Student: An arginine on one of the target's helices faces both acidic and greasy side chains of the binder. The target is a fungal PRELI/MSF1 domain-containing protein from Sporocadaceae.

The target sequence is MKVFSNSVTFNYSWEEVSTANWQKYGPWNDKSAHVIAVDTISRNVDATTGILRTERLITCKQSAPEWIKSILGGMDTSQVFEISYVNPAEKTVTMVSQNITMSNLVNVQETVVYKPLNAHQTQFVQDARITALCGGWQRIKNSIEDTLVTRFRENAVKGKEGFECVLAMSRLAFAEERAKQAL

The starting binder is KKKKRKIIEELLKRAKEYLEENKEETEEAAAGGSFTESFVAVDDVILAFAALFKLLEELEDDDDD

Structure prediction before any mutation:
Amino acid sequence: MKVFSNSVTFNYSWEEVSTANWQKYGPWNDKSAHVIAVDTISRNVDATTGILRTERLITCKQSAPEWIKSILGGMDTSQVFEISYVNPAEKTVTMVSQNITMSNLVNVQETVVYKPLNAHQTQFVQDARITALCGGWQRIKNSIEDTLVTRFRENAVKGKEGFECVLAMSRLAFAEERAKQAL
Amino acid sequence: KKKKRKIIEELLKRAKEYLEENKEETEEAAAGGSFTESFVAVDDVILAFAALFKLLEELEDDDDD
Repeated sequence: MKVFSNSVTFNYSWEEVSTANWQKYGPWNDKSAHVIAVDTISRNVDATTGILRTERLITCKQSAPEWIKSILGGMDTSQVFEISYVNPAEKTVTMVSQNITMSNLVNVQETVVYKPLNAHQTQFVQDARITALCGGWQRIKNSIEDTLVTRFRENAVKGKEGFECVLAMSRLAFAEERAKQAL
Repeated sequence: KKKKRKIIEELLKRAKEYLEENKEETEEAAAGGSFTESFVAVDDVILAFAALFKLLEELEDDDDD
């Protein structure tokens, strides 16, 4: 098992971040082209805590080469299970996700938390746990886990940049709406 | 047995080369958000090594038979 951990500060309020995070699967987000389906399995509000729990199945298009698809029996999509928690009292968004596709061979579990640092800044905390489940092939097991940690590290910068673009677009849309209402 | 290990090492090398070449496309896909970003950015790695594990199991099953 290998762990990747990351923490980033966004210069946006928790309200801006939570709104943008909820909307990122919307039809205007060109950055989600690899996501071909998002199915809400359940959504419940805990009557005692007010926490909104949402379960989603996310289907992504694969771009695997022919020799990989041939070995795996012609797969063209992958699936991820996500549970999200929105806690309005503590102002947190927590997302726990894991791969369903090939989870018996490699398990990737990610936990993401958005929480306010102050009125104008939101902290993003990310942890990913990567477990190769192959027996007897320790060198290959280490190679898988190291490769996945490296991919998480390399893509953390792009993920930050991408979400900042979403946040900037959301802020502009709100500014345009206020301008219309002022007329 | 020695030939089988050579084949496995070559397949591992090809998988790593593919993943390095495919890296920019996965980084572009990762721009959609942290949880979507993390899965889309690693899905090709999961698939490449799942294929390798399937081939390894087939080689071990042949040896056991």

Tutor: That is the target's Arg151. All structures and outcomes here are computed, so experiments might disagree. Each round is compared with the running best; edited residues belong to the binder, and the partners they contact to the target.

Student: Round one puts lysine in place of Gly32 and methionine in place of Leu56. What happens?

Tutor: The pair is predicted to boost binding and becomes the running best. Lys32, in the first helix, only grazes the target. Met56, in the second, rests against Trp137 and Ile140, whereas leucine just brushed Ile140. Its longer reach may help, though neither edit is tested alone.

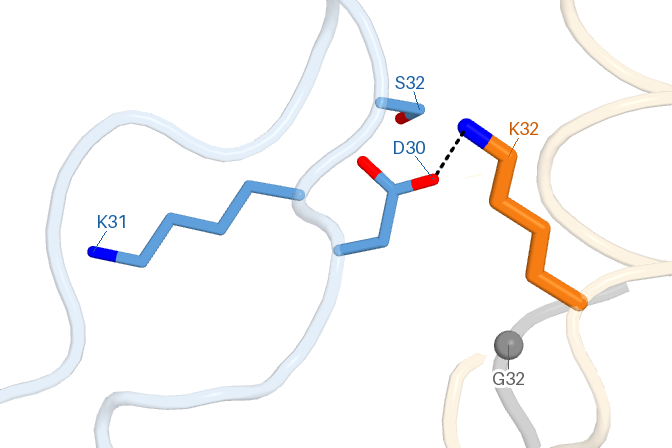
Lysine in place of Gly32 near the target's Lys31 and Ser32, with old side chains gray, new ones orange and target residues blue. Each close-up shows one of several predicted models, with close polar atoms joined by dashes; the description keeps to bonds found in a majority of the models.

Student: What about leucine in place of both Arg14 and Phe35?

Tutor: That is predicted to be tolerated, without gain, so the running best stands. Position 14 skims Trp67 either way. In the binder's loop, Leu35 loses phenylalanine's contacts, including Phe10 and Phe124, which suggests they are dispensable.

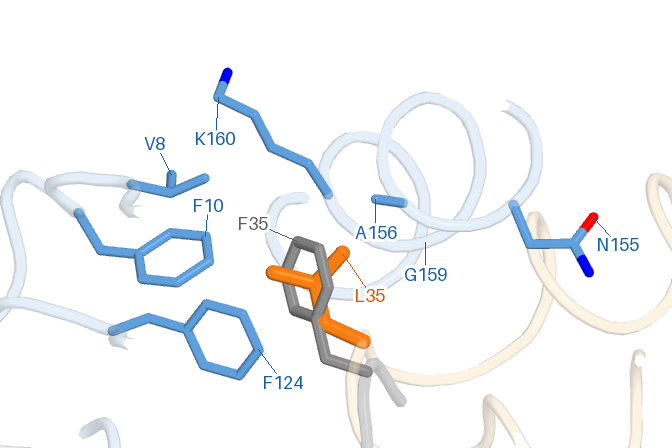
Leucine in place of Phe35, with the target's Phe10, Phe124 and Ala156.

Student: And tyrosine in place of Glu37, Phe39 and Ile46, with glutamate in place of Asp44?

Tutor: The calculation disfavors the set and finds no reliable pose. Phe39 lay against strand residues including Val80 and Val108, and Ile46 against Asn99. Tyrosines might crowd that surface, but the four edits cannot be separated.

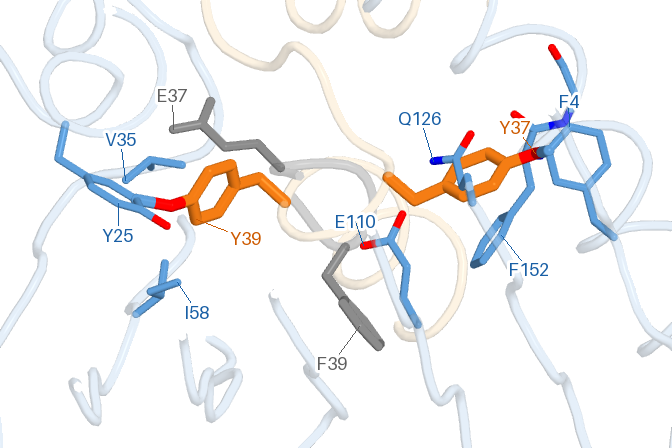
Tyrosine in place of Phe39 and Glu37, with the target's Tyr25, Ile58, Glu110 and Phe152.

Student: Suppose glutamate in place of Asp44 comes with lysine in place of Leu11?

Tutor: This is predicted to diminish binding, again leaving the pose uncertain. Asp44 formed a salt bridge with Arg151, while Leu11 hardly met Trp67. Glutamate's extra length is a suspect in both rounds, though never isolated.

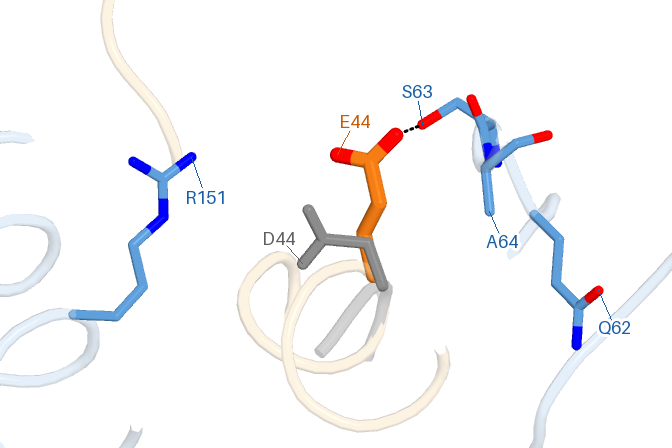
Glutamate in place of Asp44, with the target's Gln62 and Arg151.

Student: How do isoleucine in place of Phe39 and phenylalanine in place of Leu55 fare?

Tutor: They are far superior by the score and carry forward. Ile39 keeps the contacts with Val80, Ser97, Gln98, Asn99 and Val108, and its backbone now hydrogen-bonds to Glu110. Phe55 meets Ile71, as leucine did. A smaller side chain at 39 may seat better, but either edit could be responsible.

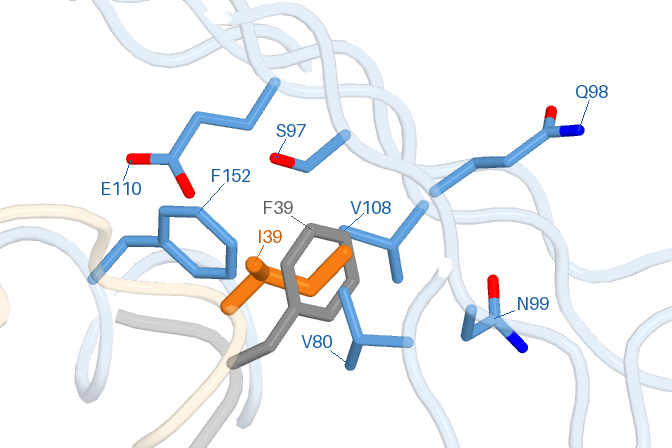
Isoleucine in place of Phe39, with the target's Val80, Asn99, Val108 and Glu110.

Student: Next, alanine in place of Leu12 and arginine in place of Phe49?

Tutor: These are predicted to destabilize the complex greatly, and no trustworthy pose emerges. Leu12 made only glancing contact, but Phe49 lay against Ser143 and Ile144. Burying a charge beside that isoleucine is plausibly costly.

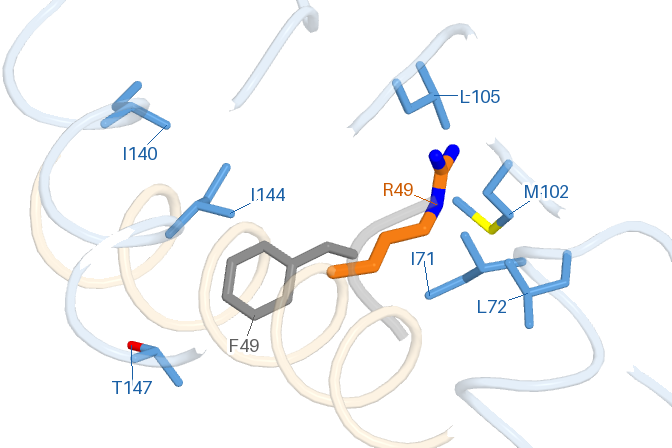
Arginine in place of Phe49, with the target's Ile140, Ile144 and Thr147.

Student: What does proline in place of Phe35 do alone?

Tutor: It is inferior by the score. Proline touches Phe124 and Phe163, where phenylalanine in the running best meets Lys24 and Val35, but the binder's Gly33 and Thr36 lose hydrogen bonds. Since leucine was tolerated, proline's rigid backbone is a likelier cause than the missing aromatic ring.

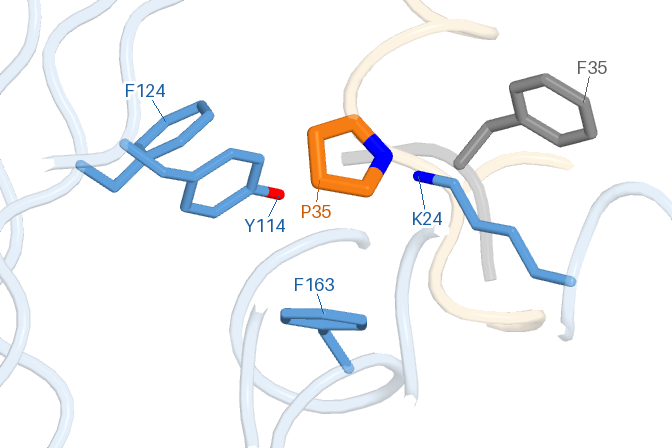
Proline in place of Phe35, the old binder overlaid on the new pose, with the target's Lys24, Phe124 and Phe163.

Student: And arginine in place of Glu37, with serine in place of Ile46?

Tutor: The calculation strongly disfavors them and cannot place the binder with confidence. Glu37 paired with Lys24, which arginine could repel. Ile46 rested on Asn99 and Met102, which small, polar serine would probably cover poorly.

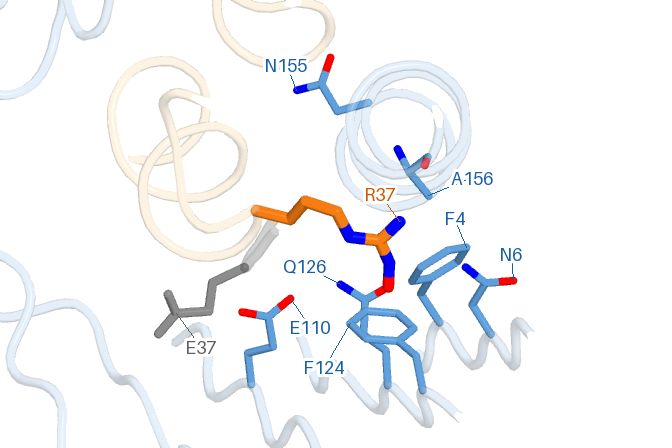
Arginine in place of Glu37, with the target's Glu110, Phe124 and Gln126.

Student: How about histidine in place of Glu9 and proline in place of Ala30?

Tutor: Together they are predicted to be damaging. His9 gives up the salt bridge to Arg139. Position 30 has little contact before or after, but proline may distort the first helix.

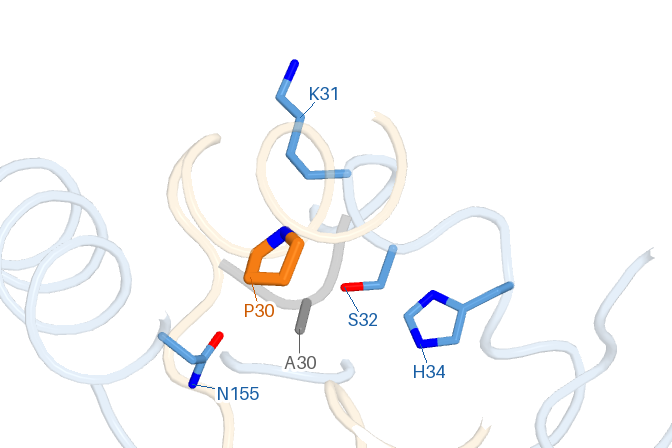
Proline in place of Ala30, with the target's Ser32, His34 and Asn155.

Student: Then glutamine in place of Ala31 and arginine in place of Ile39?

Tutor: Binding is predicted to diminish. Gln31 settles against Lys158, but Arg39 retains only Val80 and Glu110 as partners and loses the backbone hydrogen bond. That spot seems to prefer a nonpolar side chain, despite the nearby acid.

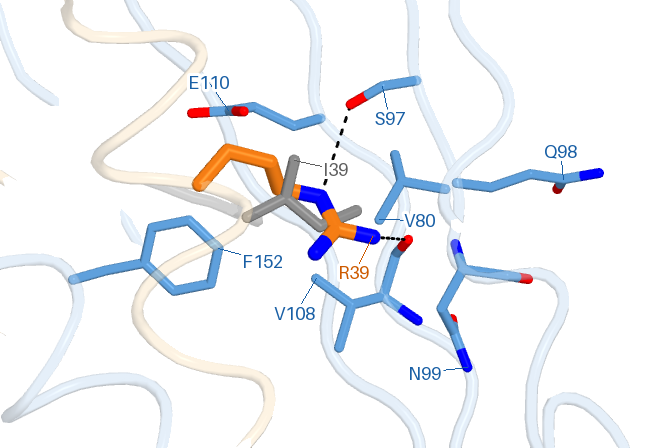
Arginine in place of Ile39, with the target's Val80, Val108 and Glu110.

Student: What of isoleucine in place of Phe53?

Tutor: This single edit is predicted to stabilize the complex and joins the running best. Ile53 keeps Leu105 and Cys134, trading Ile140 for Leu133 and Ile144. The binder's Ile46 and Ala50 gain Val108 and Leu105 respectively, though other contacts lapse, so the smaller branched side chain may let the helix settle differently.

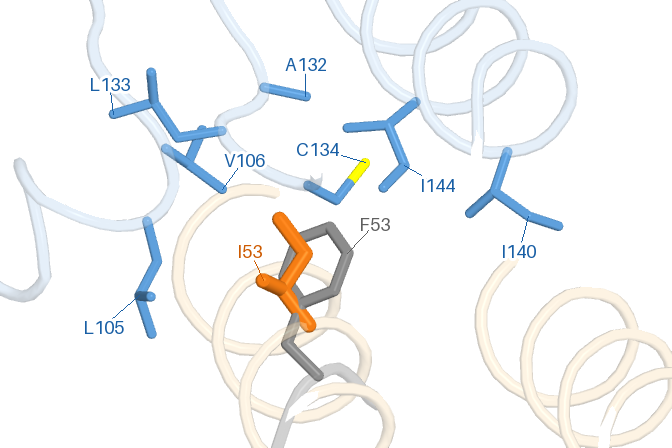
Isoleucine in place of Phe53, with the target's Leu105, Leu133, Cys134 and Ile144.

Student: And glycine in place of both Thr36 and Ser38?

Tutor: The calculation is indifferent, so neither is adopted here. Gly36 loses hydrogen bonds to Tyr114 and Gln126. Gly38, starting the second helix, loses those to Gln126 and Asn155 but keeps its backbone bond to Glu110. Apparently these hydroxyls are expendable.

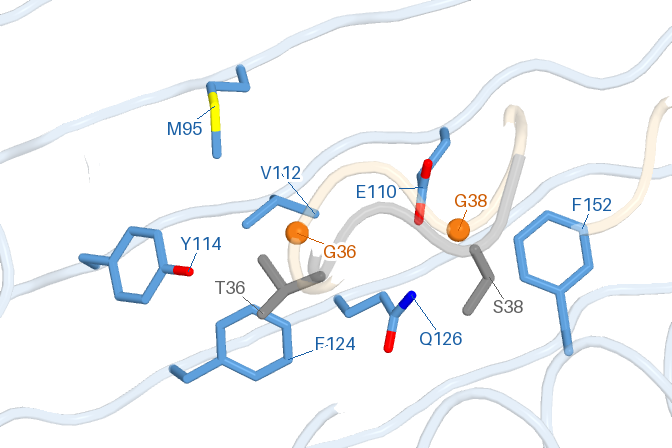
Glycine in place of Thr36 and Ser38, with the target's Glu110, Tyr114 and Gln126.

Student: What follows from glutamate in place of Ala30 and arginine in place of Leu52?

Tutor: They are predicted to be severely damaging, with no dependable pose. Both original residues had only faint contacts, which explain little. Arg52 may bring charge too near the greasy Ile140 and Ile144.

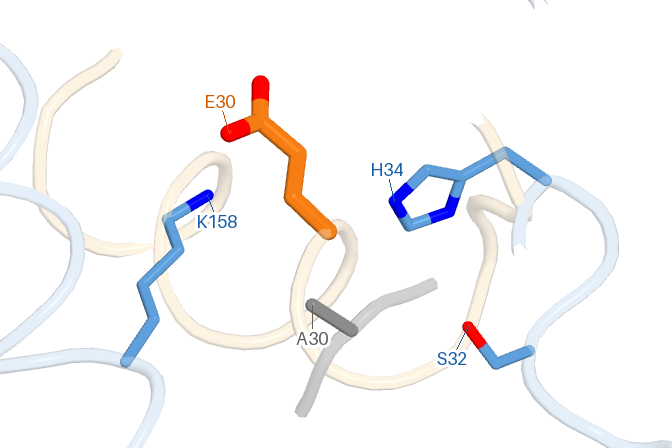
Glutamate in place of Ala30, overlaid on the earlier pose, with the target's Ser32, His34 and Lys158.

Student: Consider serine in place of Asn22 and Ala41, leucine in place of Glu37, and glutamate in place of Ala48.

Tutor: That combination is far inferior by the score. Ser41 hydrogen-bonds to Asn155 but drops alanine's backbone bond to Arg151. Ser22 loses the bond to Gln62, Leu37 forfeits the Lys24 salt bridge, and Glu48 presses a charge against Ile68. Any of these could contribute.

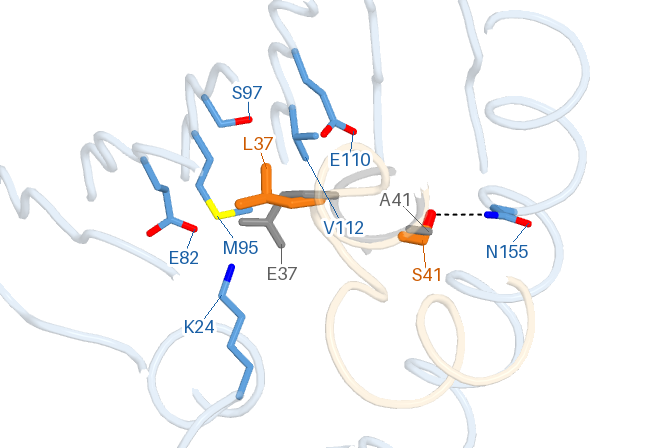
Leucine in place of Glu37 and serine in place of Ala41, with the target's Lys24, Glu110 and Asn155.

Student: And arginine in place of Tyr18, with glutamine in place of Glu27?

Tutor: These are predicted to diminish binding sharply. Arg18 keeps Pro65 but loses Ile68, and neutral Gln27 surrenders the salt bridge to Arg151. Both nonpolar cover and charge pairing may matter.

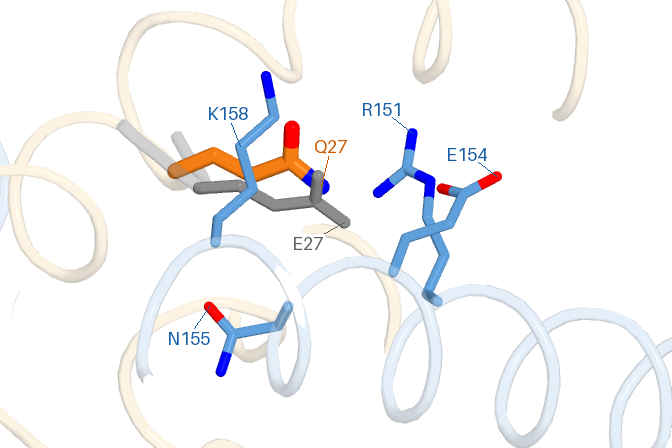
Glutamine in place of Glu27, with the target's Arg151, Glu154 and Lys158.

Student: What about lysine in place of Arg14, glutamate in place of Thr26, arginine in place of Ala31 and glycine in place of Ser38?

Tutor: The set is predicted to be advantageous and becomes the running best. Glu26 leaves threonine's partners, His34 and Gln62, to hydrogen-bond with Asn155 and take over the Arg151 salt bridge from the binder's Glu27. Lys14 now leans on Trp67, Gly38 keeps its backbone bond to Glu110, and Arg31 sits near the like-charged Lys158. No one edit can claim the gain.

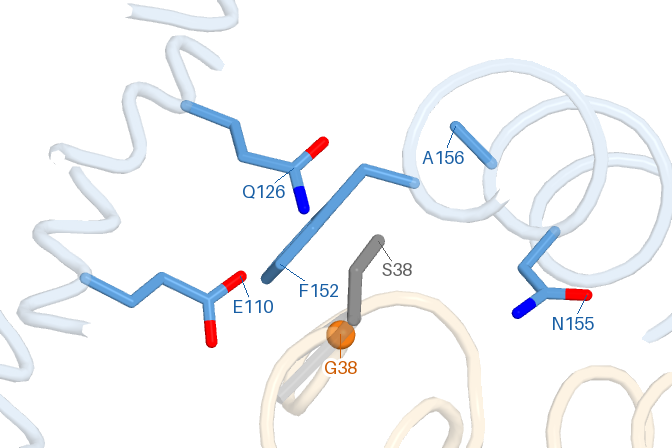
Glycine in place of Ser38, with the target's Glu110, Gln126 and Asn155.

Student: And isoleucine in place of Ala29?

Tutor: It is predicted to be tolerated, with no real change, and is not kept. Ile29, in the first helix, lies against His34, which alanine only brushed, but the binder's Asp43 and Asp44 lose contacts with Cys60 and Gln62, perhaps offsetting that.

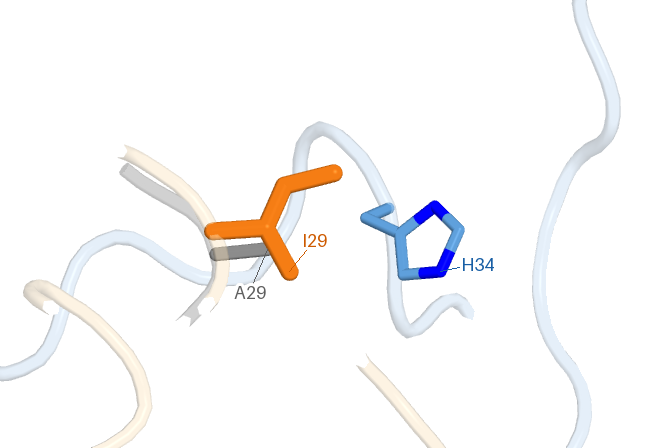
Isoleucine in place of Ala29, with the target's His34.

Student: Which design comes out on top, and what does this target want?

Tutor: The round sixteen design, far superior to the start by the score, is KKKKRKIIEELLKKAKEYLEENKEEEEEAARKGSFTEGIVAVDDVILAFAALIKFMEELEDDDDD

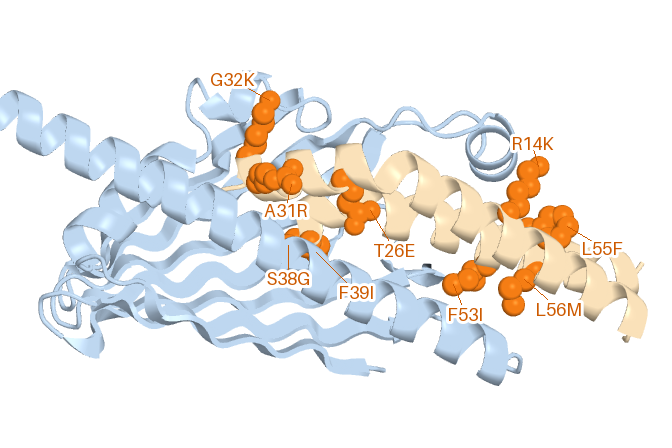
The final complex, target pale blue and binder pale orange, with side chains that differ from the start as orange spheres.

The predictions favor a largely nonpolar face on the binder's second helix: Ile39 and Ile46 against the target's strands, Phe49 and Ile53 by its Ile144, Phe55 on its Ile71, and Met56 on its Trp137. Only Ile53's benefit is isolated. Around that face, they favor keeping the binder's Tyr18, Asp44 and Glu37, with acids facing the target's Arg139 and Arg151, as the binder's Glu9 and Glu26 do.

The binder's loop tolerates some smaller side chains, but proline at 35 is disfavored. So are the combinations containing proline at 30, charge at 39, 48, 49 or 52, serine or tyrosine at 46, or glutamate at 44.